# A helical minibinder against a MarR family regulator

The site on this DNA-binding MarR family transcriptional regulator from Alphaproteobacteria posed a mixed chemical problem. One helix presented alanines, a proline and a tyrosine among charged side chains, while a neighboring loop and strand offered backbone for hydrogen bonding. A 92-residue minibinder had to cover both surfaces. All structures and changes in binding were computed, and none was checked by experiment.

Target sequence: MYRFSNSLPYLLARLGVRMGDLFVRVIRHEKLTLPMYRVLAALSEQGHPLRLGEIAELTSADVSTLSRIVAEMSRAGLLTRDRPENDQRSLQVALTPDGAELAARLMPIAQYYEEVATGAMSAKEAAELKRVLVELYKNLDRLEHEVEAGLIEVPAAKAPKAMREPEVDAKSDAKGSAGRRRKIPRK

Starting binder: SRERLAMRMLRYHAKAMVEAFRAAAEENSRYWAILGLIQASAALKELERQGLGDDPDVREFARYIEEAKADPTNRELQREIVRRLRRILRKL

Predicted complex (target, then binder):
Amino acid sequence: MYRFSNSLPYLLARLGVRMGDLFVRVIRHEKLTLPMYRVLAALSEQGHPLRLGEIAELTSADVSTLSRIVAEMSRAGLLTRDRPENDQRSLQVALTPDGAELAARLMPIAQYYEEVATGAMSAKEAAELKRVLVELYKNLDRLEHEVEAGLIEVPAAKAPKAMREPEVDAKSDAKGSAGRRRKIPRK
Amino acid sequence: SRERLAMRMLRYHAKAMVEAFRAAAEENSRYWAILGLIQASAALKELERQGLGDDPDVREFARYIEEAKADPTNRELQREIVRRLRRILRKL
């Protein structure tokens, strides 16, 4: 039986929020936010500059939000921006030595957080967990295609005919749901 | 504990340094070489924070790092840096 409090979205979101909150307590002393930390981390794993789109995919960030974050980090001296060939799409982002030094100081702490969270798991069990999480993420490609194709619908509400008033098919367009938007790059 | 965290940081920096120097050699990449030196420098700062700055092996490690800053893609200097750090870590 599917239950919300035992669902994957619930369990994964709570874990992520809690680990993130604990990590913020460390990185705010460096005047970093979690999104900024993720940019540092993504760049520190590569031996070359990255385009904004590549960083967005690695960090699951919206590109317009990422552009503002990268500009702020550039002003803080943590990274550089370079536009080879005068192509806006090819804006390249790289760590400065200061940015790389900061990333180098933070990564061991992030590793420790993960080691504590995995607790008594063997190295093999922890690796298998990560493999499964990657596979789950990949499986969302199929779900995304079905959603985009309009194949997932909420069943219509059943209206009792005996209670039906003479009603024109007027619908309120105001769906003011302030739902959270998560843009996860797939490409 | 503080000592356990310091050891974890040193092990992380050593591993990241080795991987970056390996990639630098394989790709003939100055970028990877500089990233490796930043990891080496971070390890040195941690060793100094632990009070080991006067250890002769730590002083030699520091000297090779300074030489490599002037010549980051020098593979012999990179190998000396790796060897020196591994020696230090074995006696901790």

Each candidate was compared with the parent sequence, the best design up to that point.

## Helix 1 and the periphery

The sequence containing phenylalanine 21 to glutamate and leucine 92 to arginine was predicted to bind more loosely. Neither original residue, in helix 1 or at the binder's tail, had steadily touched the target, yet the candidate could not be placed reliably. An effect on the binder's own fold was possible, but the contacts gave no explanation.

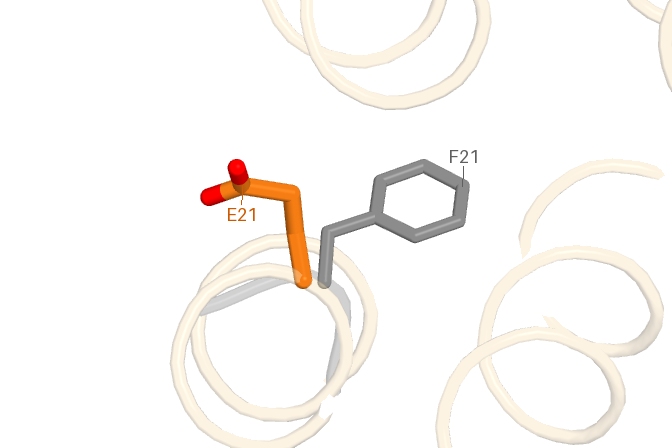
Phenylalanine 21 to glutamate, with no target residue near enough to draw; close-ups show old side chains in gray, new ones in orange and target residues in blue. In every panel, a dashed line is a polar contact in that particular model; some don't hold up in repeat predictions, and the text doesn't count them.

With lysine 45 to histidine in helix 2, the binder was expected to bind about as before. Lysine had only grazed the target's Glu101, and histidine made no lasting contact, so there was apparently little to lose.

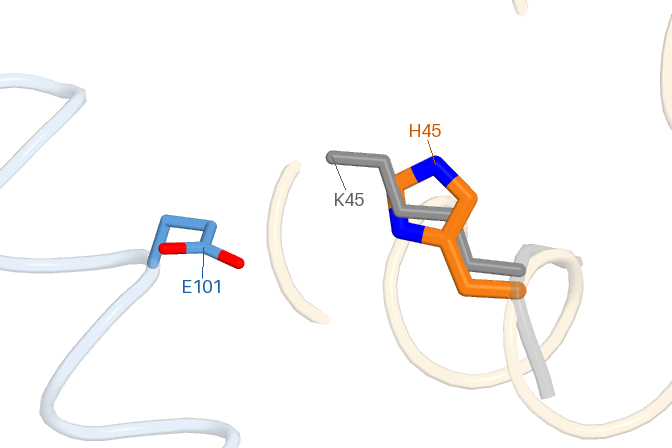
Lysine 45 to histidine, beside the target's Glu101.

For tyrosine 12 to valine, the prediction was worse binding. This helix 1 tyrosine had rested against the target's Met107 and Pro108, whereas the valine candidate found no dependable binding position. The short, branched side chain probably could not cover the same surface.

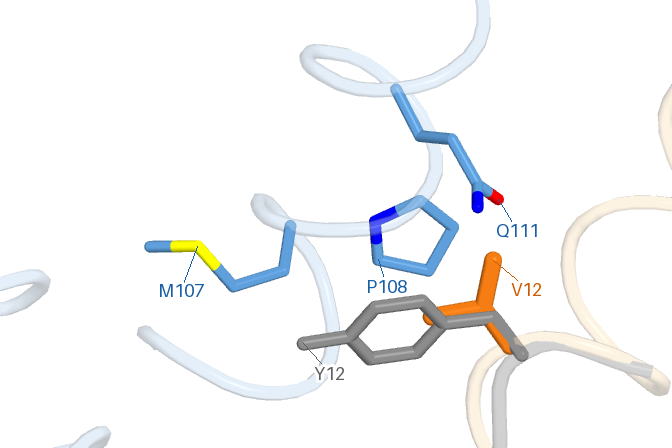
Tyrosine 12 to valine, overlaid on the parent's pose, with the target's Met107, Pro108 and Gln111.

The sequence containing leucine 5 to phenylalanine was predicted to bind more tightly. Both side chains met the target's Tyr112 from helix 1, but an aromatic ring plausibly offered it a broader face. The binder's Tyr12 also gained contact with the target's Gln111. This candidate became the parent sequence.

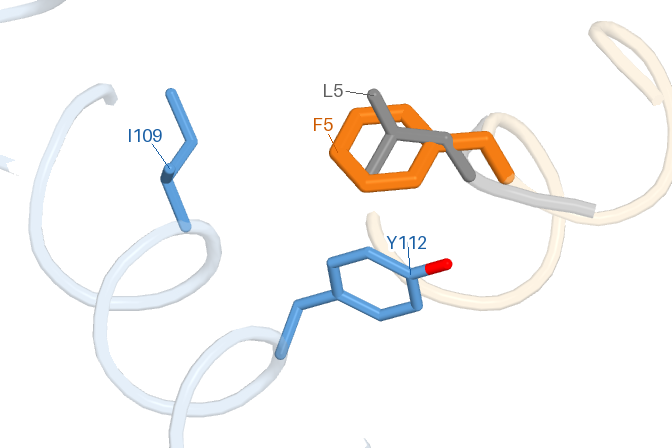
Leucine 5 to phenylalanine, with the target's Ile109 and Tyr112.

## The target's loop and its Pro108 patch

With tyrosine 31 to histidine and isoleucine 38 to alanine, both in helix 2, the binder was expected to bind far more tightly. His31 kept contact with the target's Gly47 and His48 and added Pro49, but lost tyrosine's hydrogen bond to the Leu95 backbone. Ala38 still touched the target's Ala100 and Glu101, giving up Pro97.

Elsewhere, the binder's Ser29 gained a hydrogen bond to the target's Gly47 backbone, while binder residues Leu35 and Gln39 reached target residues Ser44 and Ala104, respectively. This suggested that helix 2 had settled closer, although the comparison could not separate the substitutions. Both were carried forward.

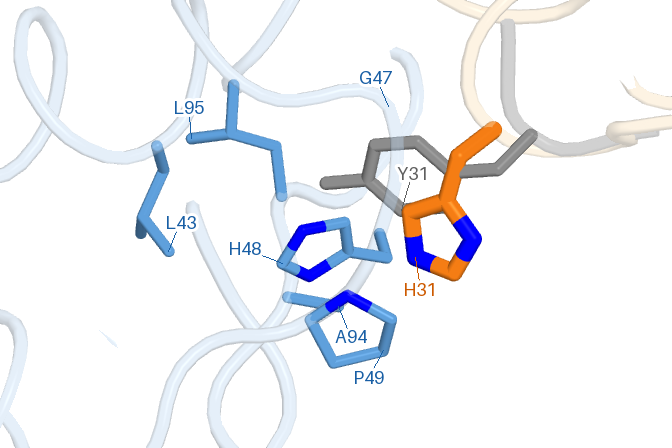
Tyrosine 31 to histidine, with the target's Leu43, Gly47, His48, Pro49, Ala94 and Leu95.

For phenylalanine 5 back to leucine with methionine 9 to aspartate, the prediction was little difference. The binder's Leu5 still met the target's Tyr112, and Asp9 touched the target's Pro108 as methionine had. Either phenylalanine mattered less in this background or the substitutions offset each other. The parent was kept.

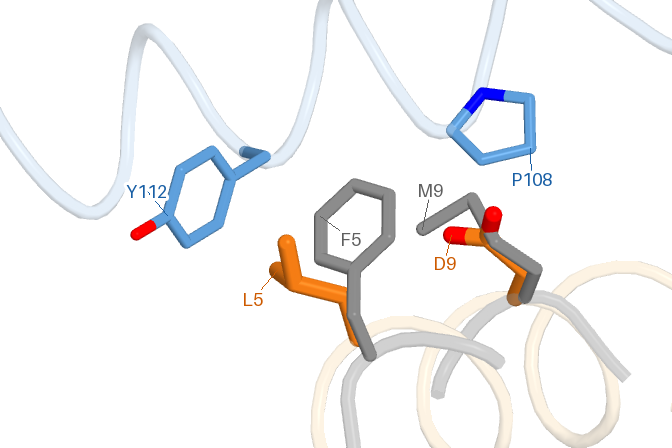
Methionine 9 to aspartate and phenylalanine 5 to leucine, with the target's Pro108 and Tyr112.

The sequence containing tyrosine 12 to arginine and leucine 35 to isoleucine was predicted to bind more loosely. Arg12 kept the target's Gln111, hydrogen-bonded to the Pro108 backbone and formed a salt bridge with Glu115, but lost tyrosine's nonpolar contact with Met107 and Pro108. Ile35 added the target's Gly47 and Leu95 to Ser44, while the binder's Ser29 lost its hydrogen bond. The new contacts apparently did not repay the losses, though neither substitution could be blamed alone.

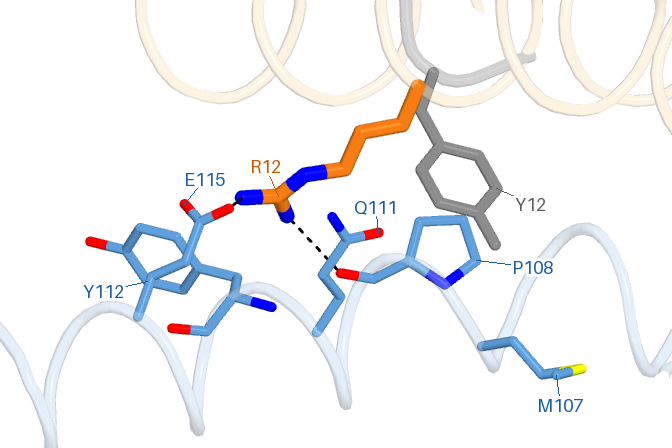
Tyrosine 12 to arginine, with the target's Met107, Pro108, Gln111, Tyr112 and Glu115.

With histidine 31 back to tyrosine, the binder was expected to bind more tightly. Tyrosine gave up the target's Pro49, kept Gly47 and His48, added Ala94 and hydrogen-bonded to the backbone of Leu43 and Leu95. Its longer, hydroxyl-tipped side chain seemed to reach groups that histidine could not.

This candidate became the parent sequence. It differed from the earlier Phe5 parent only by isoleucine 38 to alanine, which identified the smaller side chain as the source of the large predicted gain.

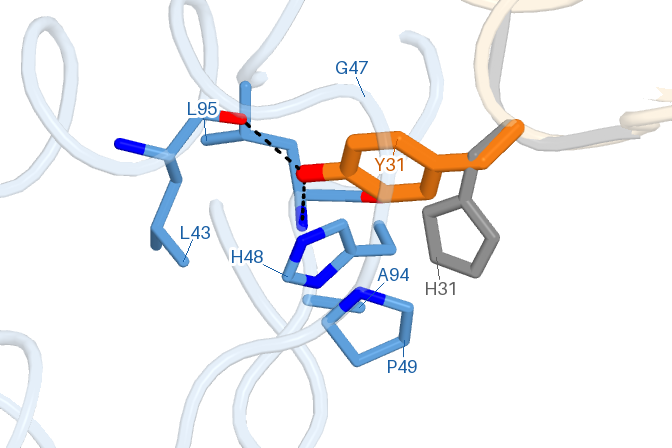
Histidine 31 to tyrosine, with the target's Leu43, Gly47, His48, Pro49, Ala94 and Leu95.

For tyrosine 12 to methionine, the prediction was worse binding. Methionine retained the target's Pro108 and Gln111 but missed Met107. Together with the valine and arginine candidates, this suggested that the patch suited a broad ring better than a short or flexible chain.

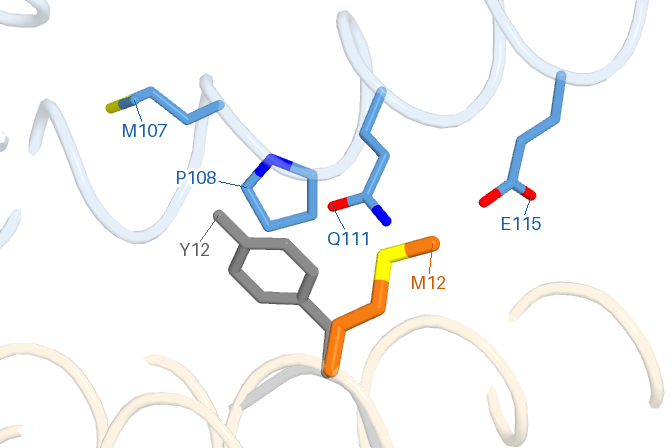
Tyrosine 12 to methionine, with the target's Met107, Pro108, Gln111 and Glu115.

## The middle of helix 2

The sequence containing glutamine 39 to leucine was predicted to bind far more loosely. Both side chains touched the target's Ala104, and the binder's Tyr31 even gained the target's Pro49, so the contacts did not explain the drop. Glutamine's polar tip or unbranched stem may have suited this position better.

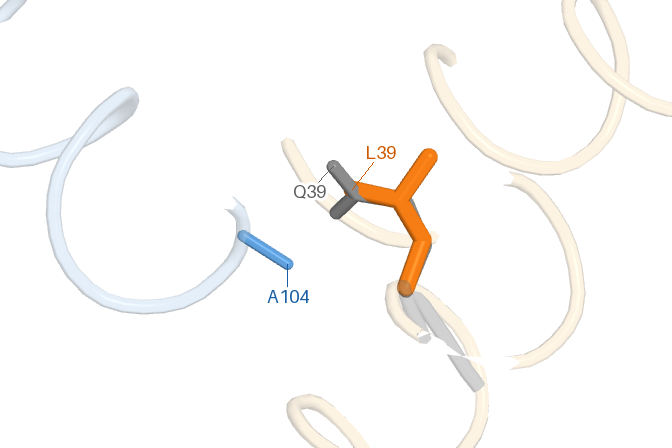
Glutamine 39 to leucine, beside the target's Ala104.

With isoleucine 34 to glycine and alanine 38 to proline, the binder was expected to bind far more loosely. Position 34 traded a faint contact with the target's Pro97 for one with Ala100. Pro38 still met the target's Ala100 and Glu101, and the binder's Tyr31 gained Pro49. Farther along, however, binder residues Ser41 and Lys45 left the target's Glu101, and Ala42 left its Ala104. Glycine and proline both tend to destabilize helices, so either could have disturbed helix 2.

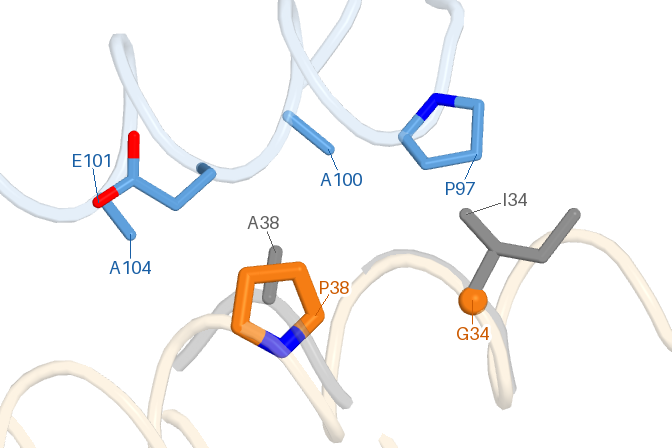
Alanine 38 to proline and isoleucine 34 to glycine, with the target's Pro97, Ala100, Glu101 and Ala104.

For isoleucine 34 to leucine with alanine 42 to valine, the prediction was little difference. Leu34 sat more firmly against the target's Pro97, and Val42 reached its Glu101 and Arg105 as well as Ala104. The binder lost the Ser29 hydrogen bond and Lys45's close fit against the target's Glu101, perhaps cancelling those gains. The parent was kept.

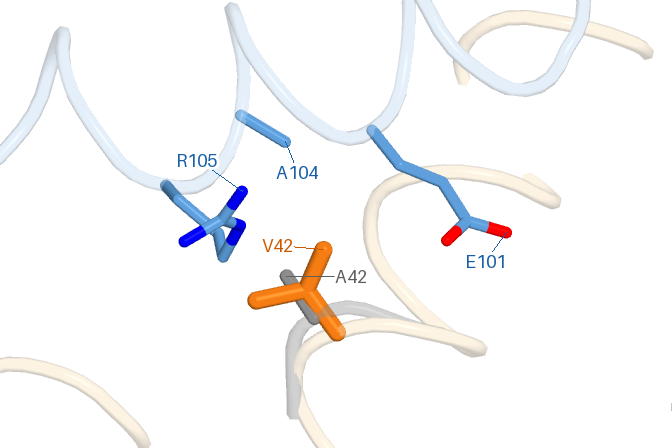
Alanine 42 to valine, with the target's Glu101, Ala104 and Arg105.

The sequence containing leucine 35 to methionine and glutamine 39 to methionine was predicted to bind far more loosely. Met35 left the target's Ser44 for Leu95 and Ala100, while Met39 stayed against Ala104. The binder again lost the Ser29 hydrogen bond and the close fit of Lys45. Removing glutamine's amide was a plausible contributor, given the leucine result, but was not isolated here.

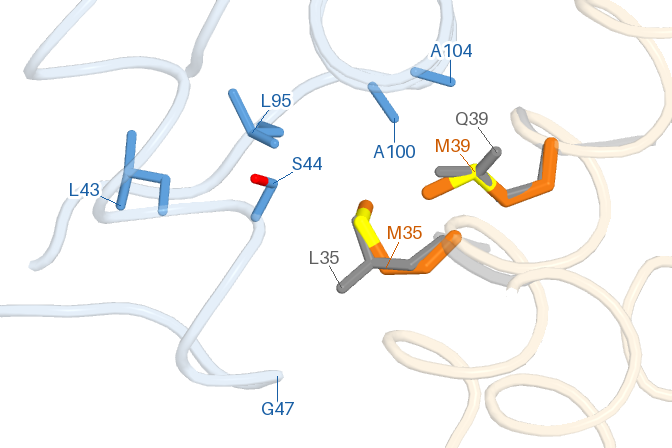
Leucine 35 to methionine and glutamine 39 to methionine, with the target's Leu43, Ser44, Gly47, Leu95, Ala100 and Ala104.

With leucine 35 to aspartate, the binder was expected to bind more loosely. Aspartate lost the target's Ser44 and found no stable partner. The binder's Tyr31 and Trp32 picked up the target's Pro49 and Glu45, respectively, but Tyr31 lost its backbone hydrogen bonds. A short, charged side chain probably fitted poorly here and unsettled the nearby tyrosine.

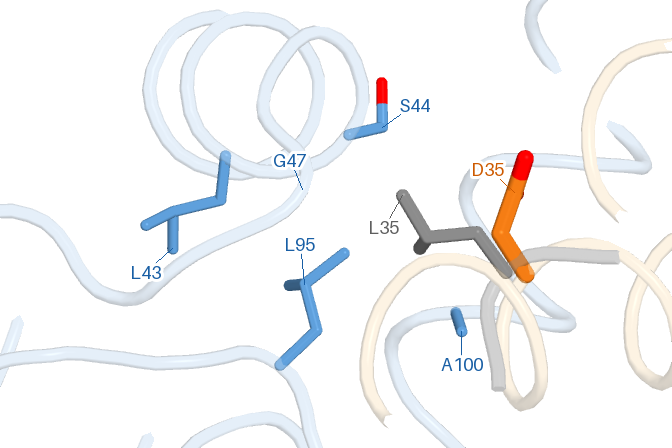
Leucine 35 to aspartate, with the target's Leu43, Ser44, Gly47, Leu95 and Ala100.

## Around the target's Glu101

For lysine 45 to arginine, the prediction was little difference. In this parent, lysine lay against the target's Glu101 and formed a salt bridge with it, close to the like-charged Arg105. Arginine kept the bridge while losing both the snug contact and the unfavorable neighbor, apparently an even trade. Lysine was retained.

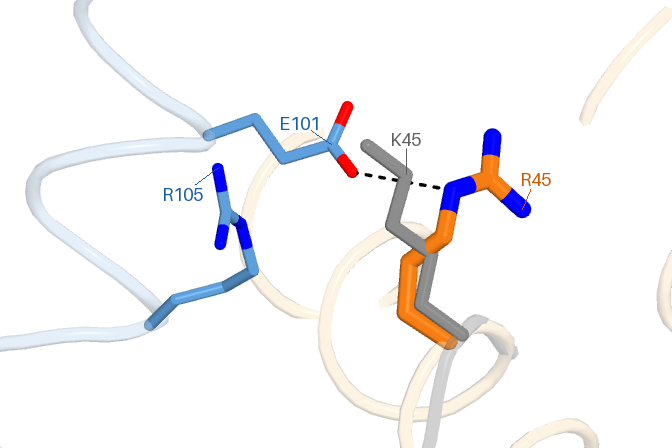
Lysine 45 to arginine, with the target's Glu101 and Arg105.

The sequence containing methionine 9 to isoleucine and alanine 38 to asparagine was predicted to bind far more loosely. Ile9 kept the target's Pro108 but lost Ile109, and Asn38 kept Ala100 but lost Glu101. The binder's Tyr31 lost the target's Ala94 and its hydrogen bond to Leu43, while Leu35 left the target's Ser44. Extra bulk at position 38 may have pushed helix 2 away, though Ile9 could also have contributed.

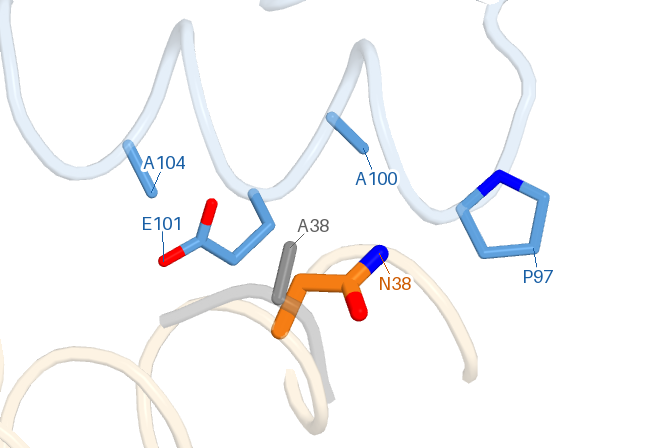
Alanine 38 to asparagine, with the target's Pro97, Ala100, Glu101 and Ala104.

With alanine 42 to arginine and lysine 45 to glycine, the binder was expected to bind far more loosely. Arg42 kept the target's Ala104, took over the Glu101 salt bridge and touched Arg105, while Gly45 had no steady partner. The binder's Tyr31 gained the target's Pro49, but Ser29 lost its hydrogen bond and Ser41 left the target's Glu101. Crowding by arginine or loosening of the helix by glycine could have been responsible.

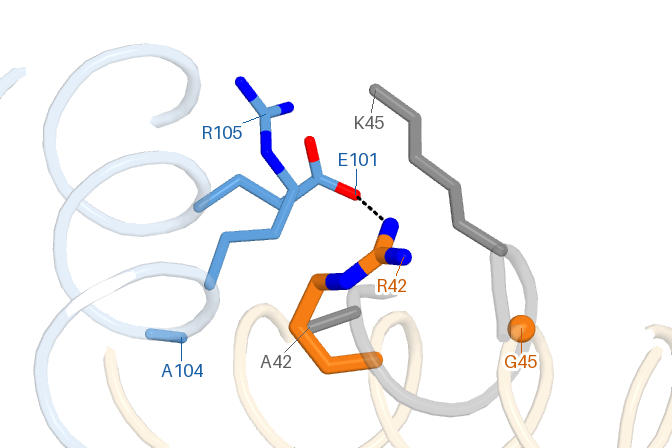
Alanine 42 to arginine and lysine 45 to glycine, with the target's Glu101, Ala104 and Arg105.

## What the site favored

The best design differed from the start by leucine 5 to phenylalanine and isoleucine 38 to alanine. It was predicted to bind far better, with a confidently modelled interface.

Final binder: SRERFAMRMLRYHAKAMVEAFRAAAEENSRYWAILGLAQASAALKELERQGLGDDPDVREFARYIEEAKADPTNRELQREIVRRLRRILRKL

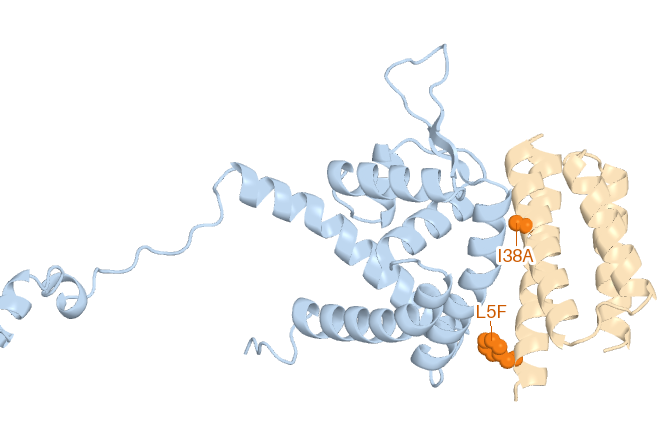
The final complex, with the target in pale blue, the binder in pale orange and side chains that differ from the start as orange spheres.

On binder helix 1, the predictions favored tyrosine at position 12 over the target's Met107, Pro108 and Gln111 and, less consistently, phenylalanine at position 5 against its Tyr112. The binder's Met9 covered the target's Pro108 and Ile109. Binder residues Arg8, paired with the target's Glu115, and Trp32, against its Gln46 and Gly47, were never varied.

On helix 2, they favored tyrosine at position 31 for backbone hydrogen bonds, leucine at 35, glutamine at 39 and especially a small alanine at 38, facing the target's Ala100 and Glu101. Lysine or arginine served at position 45. The predictions argued against replacing Tyr12 with a nonaromatic residue, putting aspartate at 35 or a hydrophobic side chain at 39, adding bulk at 38 and, more tentatively, introducing glycine or proline into helix 2.